# Fitting a nanobody to a bacterial toxin

The starting nanobody covers a helical surface on a toxin from Gammaproteobacteria, where hydrophobic side chains lie next to charged and polar ones. All structures and binding outcomes here are computed, not measured.

Target sequence: MTDNTFKLRPKAEADLVSIYQFSLREWGADKAEAYIREINEAFLTLVNNKTLGSDRSYVRPSLRAYYVGSHVVFYKPTVYGVAVIRVLHQSMDYVRHL

Starting nanobody: QLQLVETGGGLVKPGGSLRLSCVVSGFPVLLFVMAWVRQAPGKELEWVSSIKAILGTTYYEDSVKGRFTISTDNAKNTLYLQMSSLKPEDTAVYYCARSRGGGDEYDYWGQGTQVTVSS

In silico complex, binder last:
């Protein structure tokens, strides 16, 4: 039986820190925490349904994208679940930032 | 600059209570697995408790279950350890630390705060 979990790559960790810090400044602690929990729930959803996101393999092999809030979760399905590559604002040029 | 600073240690009688605090700068405690680890005189480091604040889950070493409570105040970026029913065996330097990947490796540590439980 495979472990179903997600792992954040270092840049994805940094993305979340930045999102939290921005959200804290703009909306305060309660809304910032709620937003981060929403993104974390998206990670758990993807672990349970690895193909739910849109195919982005034309950018990188196996890459998929899933929208949550104002951000896009870029991830790859793995044997253990999913690897979260980046979490970028939906307005960003993700090809340039991946 | 990443910094973890523990406070709240001291001398307390058996059966007493203390609350340790760890103020964190440079990263939000909400996003990482945080831990308390202690070292008694002449002994190796012993994991005490961990928290995944974003999931709301807590973990405790068997000998402290029911006596210690780990928590965070995410707005103050602070980790706590509420200790009650303290025993002489709890005497140690207590460190807060950030877990690497949620395991037993830690990449950032505080300087520690001394807890002494004695009559």
């Amino acid at each position: 039986m495979t472990d179903n979990t997600f792992k954040l790559r270092p840049k994805a960790e940094a993305d979340l820190v930045s999102i939290y810090q921005f959200s804290l400044r703009e909306w305060g602690a309660d809304k910032a925490e709620a937003y981060i929990r929403e993104i974390n729930e998206a990670f758990l959803t993807l672990v349970n349904n690895k193909t739910l996101g849109s195919d982005r393999s034309y950018v990188r092999p196996s890459l998929r994208a899933y929208y949550v809030g104002s951000h896009v979760v870029f991830y790859k399905p793995t044997v253990y679940g999913v690897a979260v590559i980046r979490v970028l604002h939906q307005s960003m040029d993700y090809v340039r930032h991946l | 600059q990443l910094q973890l600073v523990e406070t709240g240690g001291g001398l307390v009688k058996p059966g007493g209570s203390l609350r340790l605090s760890c103020v964190v700068s440079g990263f939000p405690v909400l996003l990482f697995v945080m831990a308390w680890v202690r070292q008694a005189p002449g002994k190796e480091l012993e994991w005490v408790s961990s928290i995944k604040a974003i999931l709301g889950t807590t973990y405790y070493e068997d000998s402290v279950k029911g006596r210690f409570t780990i928590s965070t105040d995410n707005a103050k970026n602070t980790l706590y350890l509420q200790m009650s029913s303290l025993k002489p065996e709890d005497t140690a330097v207590y460190y807060c630390a950030r877990s690497r990947g949620g395991g037993d490796e830690y990449d950032y540590w505080g300087q520690g705060t001394q807890v002494t439980v004695s009559s």

Numbering is sequential along each chain and follows no antibody scheme. In the binder's first binding loop, CDR1, Pro28, Leu30, Leu31 and Phe32 together cover the target's Leu16, Val17, Tyr20, Glu33 and Ile36. In CDR2, Ile54 rests against the target's Ile36 and Asn40, and the backbones of Ala53 and Ile54 hydrogen-bond to its Arg37. The framework's Asn74 hydrogen-bonds to the target's Glu33.

Each mutant is made from the best design so far and compared with it.

## Gly102Asn

Q: What happens when the binder's CDR3 gains a polar side chain through Gly102Asn?

A: Gly102Asn is predicted to bind worse and is dropped. Gly102 has no consistent contact with the target, and the mutant cannot be placed reliably, so contacts do not explain the result.

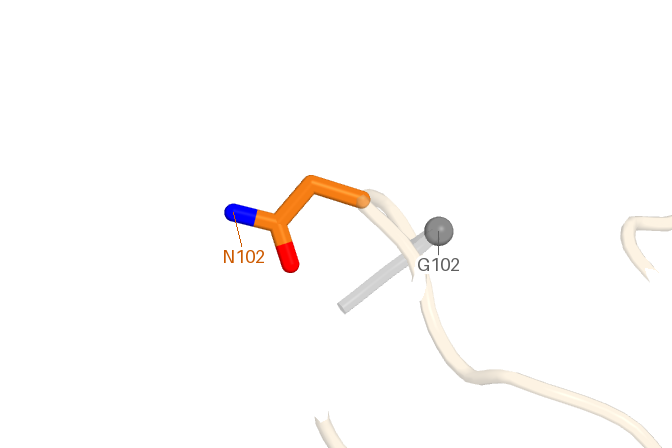
Gly102Asn is laid onto the earlier design's pose, old residue gray and new orange, with no target residue (blue in other close-ups) near enough to draw. Throughout, dashed lines are the polar contacts of just the one model drawn; a bond that most other predictions lack is treated as absent in the text.

## Leu30Tyr

Q: How does an aromatic ring fare in CDR1, with Leu30Tyr?

A: Leu30Tyr ranks lower, so leucine stays. Leu30 lies against the target's Tyr20, Glu33 and Ile36, whereas the mutant's binding geometry is uncertain. The longer, rigid ring may not fit among these neighbours.

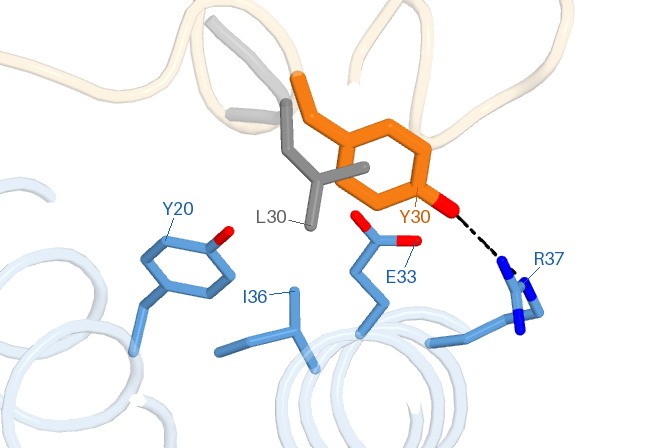
Leu30Tyr is shown with the target's Tyr20, Glu33, Ile36 and Arg37.

## Gly56Asp

Q: What does Gly56Asp do by adding a negative charge to CDR2?

A: Gly56Asp is favored by the calculation and is carried forward. Glycine makes no lasting contact here, but aspartate forms a salt bridge with the target's Arg37. Pairing with a positive group that the loop's backbone already holds is the likely benefit.

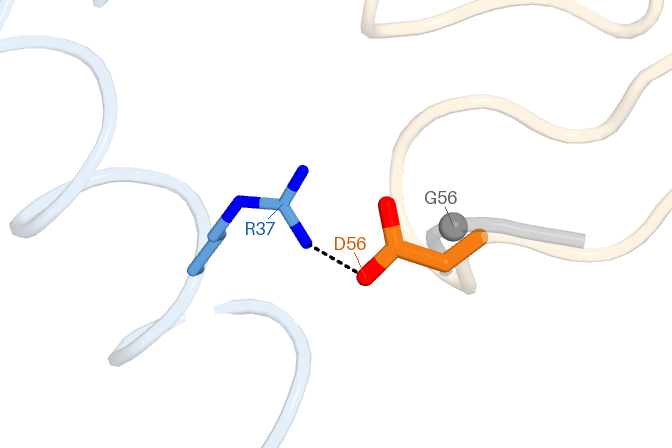
Gly56Asp appears beside the target's Arg37.

## Gly102Asn with Asp56 present

Q: How does Gly102Asn fare now that the binder carries Asp56?

A: Gly102Asn is predicted to be tolerated, ranking about the same, and is not kept. Neither residue steadily touches the target from this CDR3 position. The same edit can evidently rank differently in different backgrounds.

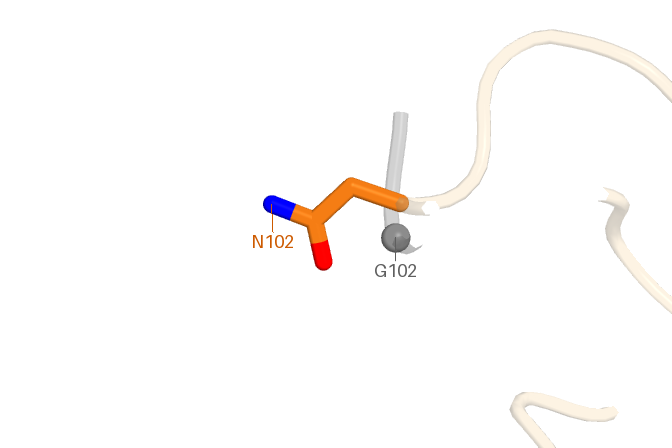
Gly102Asn is shown with no target residue close enough to draw.

## Leu31Phe

Q: What comes of enlarging a hydrophobic CDR1 residue with Leu31Phe?

A: The Leu31Phe mutant is expected to be a weaker binder and is set aside. Leu31 nestles among the target's Leu16, Val17 and Ile36, while phenylalanine yields no dependable complex. Both residues are nonpolar, so size or shape is probably the difficulty.

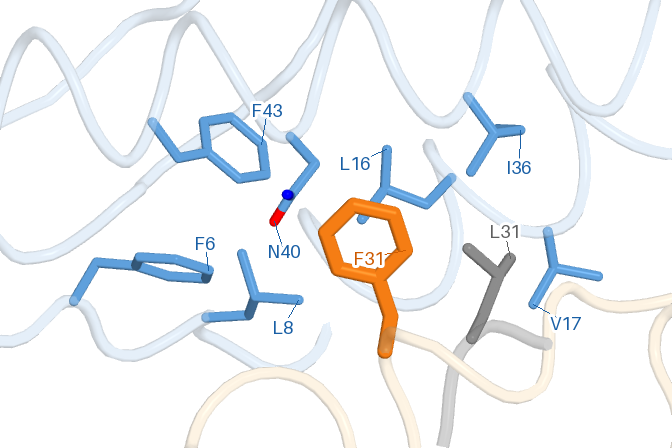
Leu31Phe is drawn among the target's Phe6, Leu8, Leu16, Val17, Ile36, Asn40 and Phe43.

## Ile54Glu

Q: What about another acidic residue in CDR2, through Ile54Glu?

A: Ile54Glu is predicted to be very damaging and is discarded. Isoleucine presses on the target's Ile36 and Asn40 while its backbone bonds to Arg37; the mutant has no trustworthy placement. Despite the nearby arginine, this side chain seems to occupy a spot where burying a charge is costly.

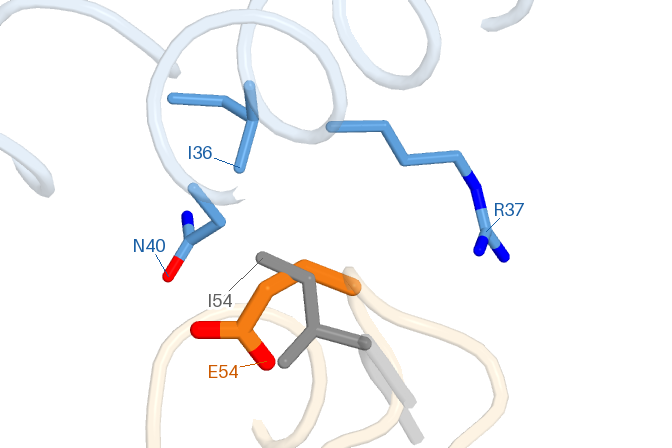
Ile54Glu is shown with the target's Ile36, Arg37 and Asn40.

## Leu30Tyr with Asp56 present

Q: How does Leu30Tyr behave in the binder that carries Asp56?

A: Leu30Tyr ranks far lower and is again left behind. Leucine's fit against the target's Tyr20, Glu33 and Ile36 gives way to an unresolved binding mode. Losses in both backgrounds suggest that tyrosine itself suits this site poorly.

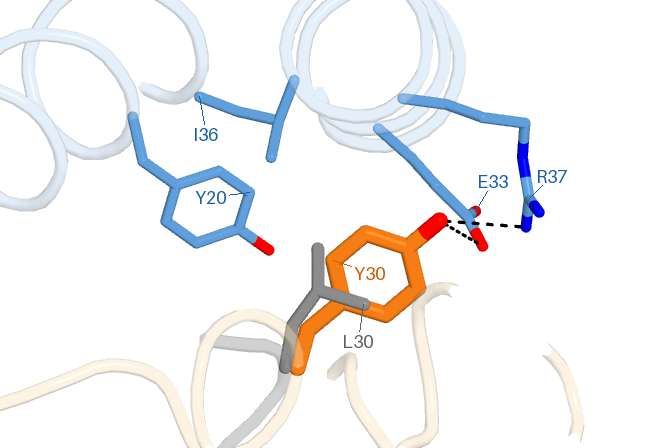
The target's Tyr20, Glu33, Ile36 and Arg37 are drawn around Leu30Tyr.

## Leu31Val

Q: What if the binder's position 31 shrinks, with Leu31Val?

A: The calculation disfavors Leu31Val, and leucine remains. The mutant's position on the target is uncertain. Valine is shorter and branches nearer the backbone, so it may fail to fill the space that leucine occupies against the target's Leu16, Val17 and Ile36.

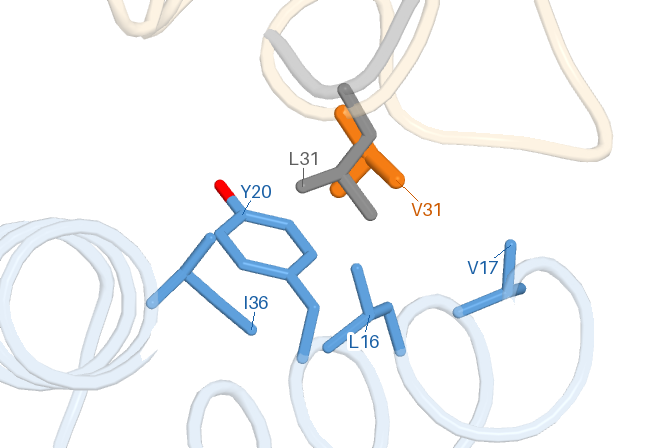
Leu31Val appears with the target's Leu16, Val17, Tyr20 and Ile36.

## Pro28Gly

Q: How does CDR1 respond to the added flexibility of Pro28Gly?

A: Pro28Gly is predicted to bind far worse and is dropped. The proline ring sits against the target's Val17 and Tyr20, and no reliable arrangement emerges without it. Glycine removes that surface and probably loosens the loop, and either effect could matter.

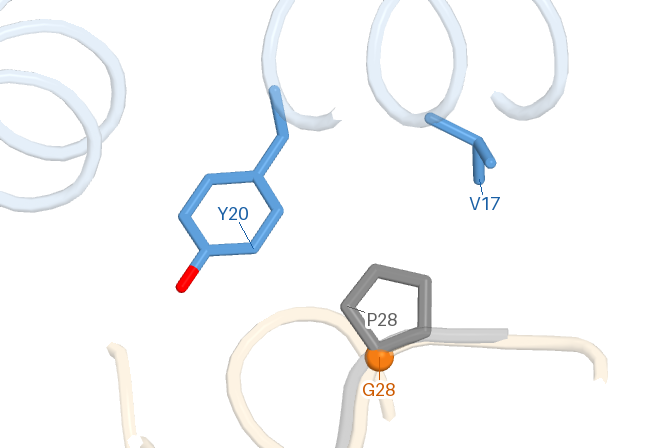
Pro28Gly is laid onto the earlier design's pose, beside the target's Val17 and Tyr20.

## Ile54Val

Q: What follows when Ile54Val trims one carbon from CDR2?

A: Ile54Val is expected to give a stronger binder and joins the best design so far. Valine keeps the contacts with the target's Ile36 and Asn40 and the backbone bond to Arg37, and now also leans on that arginine. Elsewhere, the binder's Leu31 reaches the target's Tyr20, and the binder's Leu55 meets the target's Phe6 and Leu44. The smaller residue may let both loops settle closer.

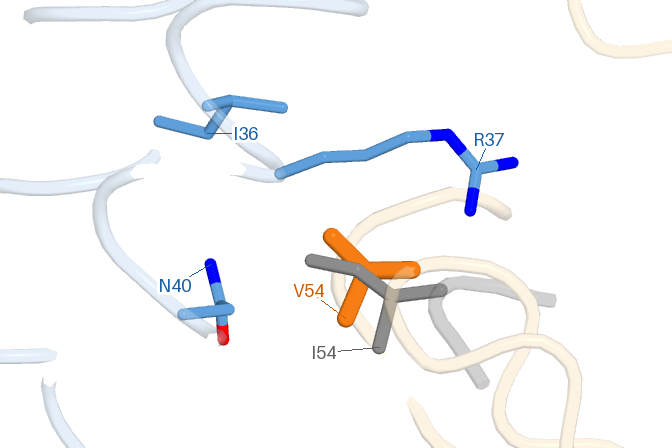
Ile54Val is drawn with the target's Ile36, Arg37 and Asn40.

## Leu55Val

Q: What does a similar trim do next door, with Leu55Val?

A: Leu55Val ranks lower and is not kept. Leucine lies against the target's Phe6, Asn40 and Leu44, but valine only grazes Arg37 and Asn40. The binder's Phe32 and Asn74 gain contact with the target's Glu13 and Glu33, respectively, while its Leu31 loses the target's Tyr20. The lost hydrophobic contact apparently outweighs those gains.

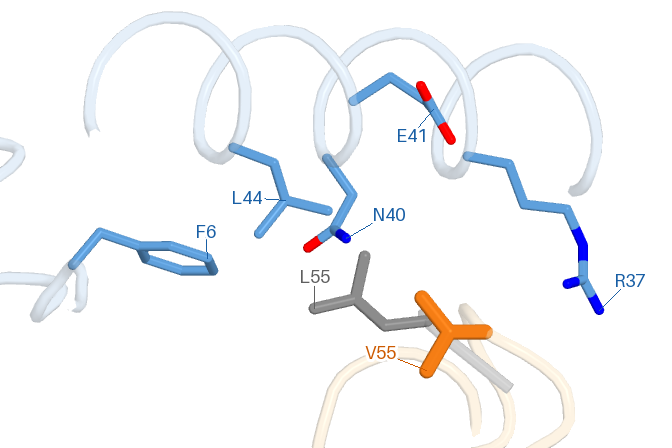
Leu55Val is shown with the target's Phe6, Arg37, Asn40, Glu41 and Leu44.

## Asp56Tyr

Q: How does exchanging a CDR2 charge for a ring, Asp56Tyr, turn out?

A: Asp56Tyr is disfavored by the calculation, so aspartate stays. Tyrosine rests against the target's Arg37 and hydrogen-bonds to it, but the salt bridge is gone. In this design, charge pairing seems worth more than the added surface.

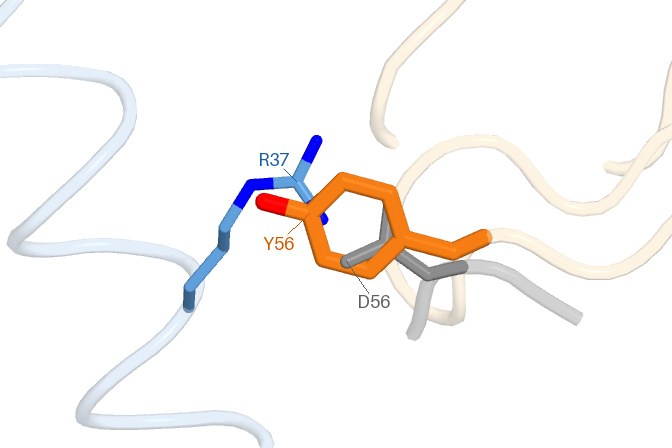
Asp56Tyr appears next to the target's Arg37.

## Val54Trp

Q: What happens when Val54Trp puts the largest side chain into CDR2?

A: Val54Trp is predicted to bind much worse and is discarded. Valine fits against the target's Ile36, Arg37 and Asn40, whereas the tryptophan mutant cannot be positioned with confidence. Its double ring probably holds the surfaces apart.

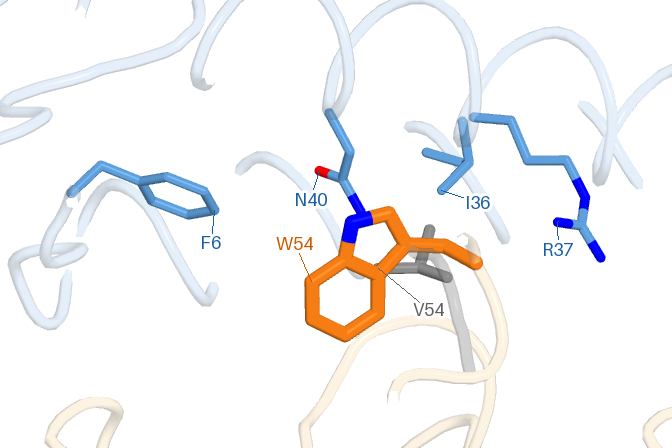
Val54Trp is drawn with the target's Phe6, Ile36, Arg37 and Asn40.

## Leu31Phe with Val54 present

Q: With valine at the binder's position 54, where does Leu31Phe rank?

A: Leu31Phe ranks far lower, and leucine is retained. Leu31 now touches the target's Tyr20 as well as Leu16, Val17 and Ile36, and phenylalanine again leaves the complex uncertain. Since valine also lost ground here, the site appears to select for leucine's size and shape.

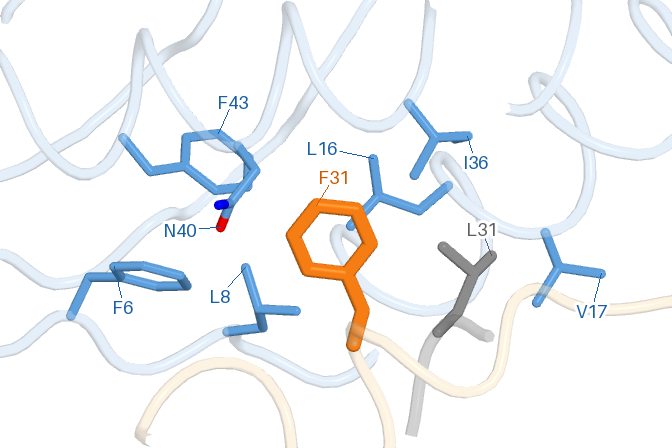
The target's Phe6, Leu8, Leu16, Val17, Ile36, Asn40 and Phe43 are shown around Leu31Phe.

## Leu55Phe

Q: What does the same substitution do in CDR2, as Leu55Phe?

A: Leu55Phe is predicted to be advantageous and is carried forward. The ring keeps leucine's contacts with the target's Phe6, Asn40 and Leu44 and extends to Glu41. The ranking rises from valine to leucine to phenylalanine, suggesting that this position rewards hydrophobic reach.

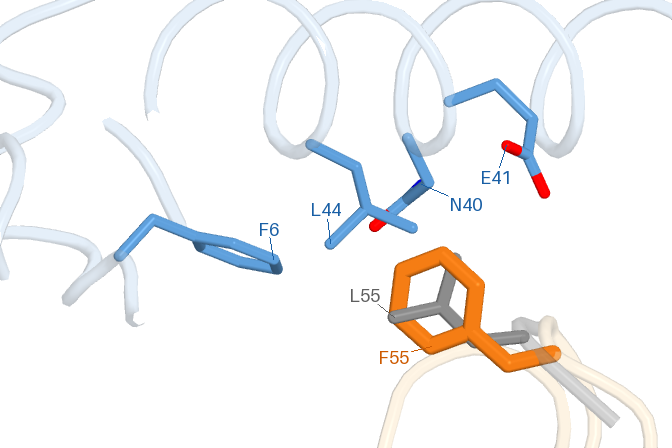
Leu55Phe appears with the target's Phe6, Asn40, Glu41 and Leu44.

## Val54Tyr

Q: How does a ring with a hydroxyl fare in CDR2, through Val54Tyr?

A: The Val54Tyr mutant is expected to be a far weaker binder and is set aside. No convincing arrangement replaces valine's fit against the target's Ile36, Arg37 and Asn40. As with tryptophan, excess bulk is the likely cause.

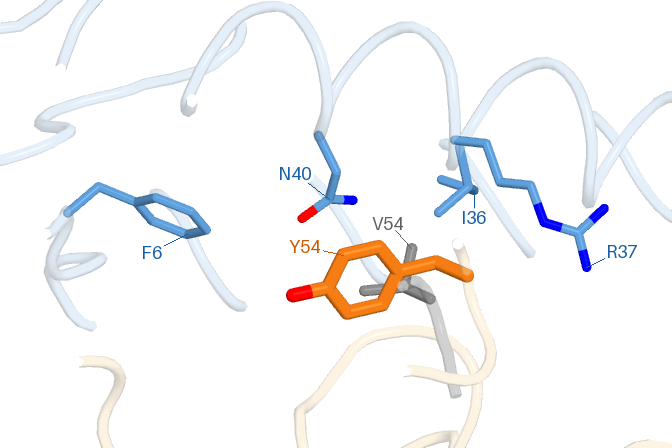
Val54Tyr is shown with the target's Phe6, Ile36, Arg37 and Asn40.

## Val54Ala

Q: And if Val54Ala leaves only a methyl group there?

A: Val54Ala is heavily disfavored by the calculation, so valine stays. Alanine preserves the backbone hydrogen bond to the target's Arg37 but loses the packing against Ile36, Arg37 and Asn40. The site seems to need filling, and the backbone bond cannot compensate.

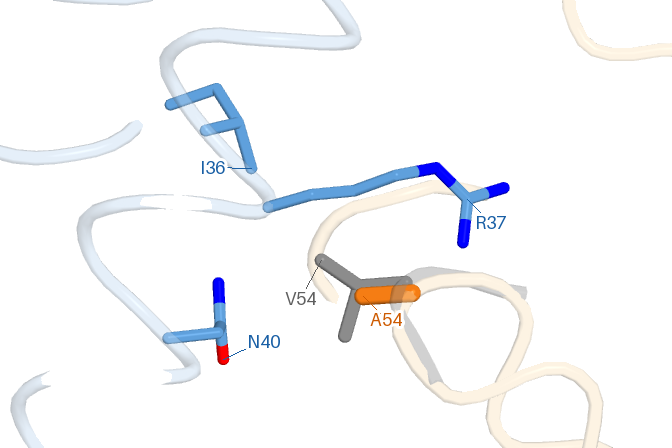
Val54Ala is drawn beside the target's Ile36, Arg37 and Asn40.

## Lys52Arg

Q: What changes when Lys52Arg swaps one positive CDR2 residue for another?

A: Lys52Arg is predicted to bind better and is kept. Lysine has no persistent contact, while arginine lies against the target's Phe6, perhaps because its flat guanidinium group suits an aromatic ring.

The wider interface shifts too. In CDR3, the backbone of Gly101 hydrogen-bonds to the target's Leu8 backbone and to its Glu13, although the binder's Asp107 comes near that same negative glutamate. The binder's Leu30 loses the target's Ile36, and the target's Arg37 loses both its bond to the Ala53 backbone and its salt bridge with Asp56. The gain may therefore reflect the whole rearrangement.

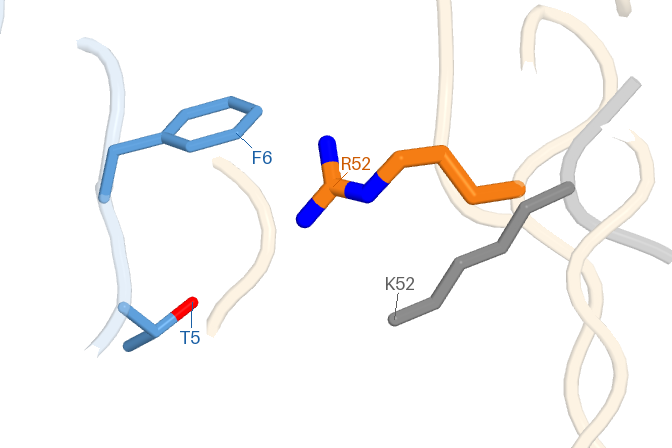
Lys52Arg appears with the target's Thr5 and Phe6.

## Lys52Arg+Ile54Val+Leu55Phe+Gly56Asp

The best design overall carries Lys52Arg+Ile54Val+Leu55Phe+Gly56Asp, all in CDR2, and is predicted to bind far better than the starting nanobody.

Final sequence: QLQLVETGGGLVKPGGSLRLSCVVSGFPVLLFVMAWVRQAPGKELEWVSSIRAVFDTTYYEDSVKGRFTISTDNAKNTLYLQMSSLKPEDTAVYYCARSRGGGDEYDYWGQGTQVTVSS

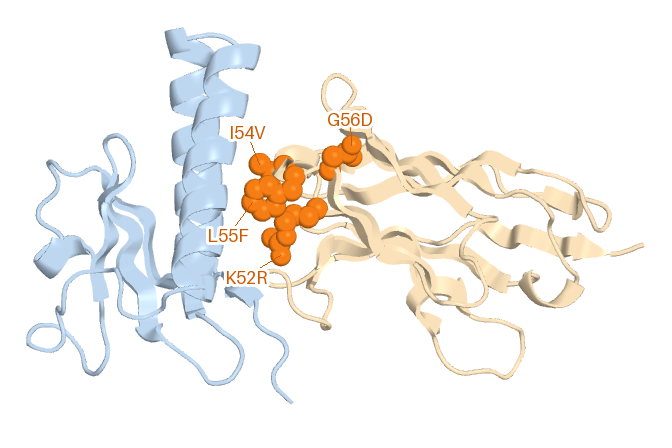
The whole final complex shows the target in pale blue and the binder in pale orange, with side chains that differ from the start as orange spheres.

## What this target wants from a binder

In CDR1, the predictions favor Pro28, Leu30 and Leu31 over the target's helical patch around Val17 and Tyr20. They disfavor glycine at 28, tyrosine at 30, and both phenylalanine and valine at 31.

In CDR2, neighbouring positions have different needs. Position 54 does best with compact, branched valine against the target's Ile36, Arg37 and Asn40, while alanine, glutamate, tyrosine and tryptophan are all predicted to be very damaging. Position 55 does best with phenylalanine, large enough to reach the target's Phe6 and Leu44.

Arginine is favored at the binder's position 52, where it also meets the target's Phe6 and comes with new CDR3 backbone hydrogen bonds. Aspartate is favored over glycine and tyrosine at 56, though its salt bridge is absent from the final model and its value there is untested. Overall, the predictions favor nonpolar side chains sized to each site, with acidic groups kept out of the close packing at position 54.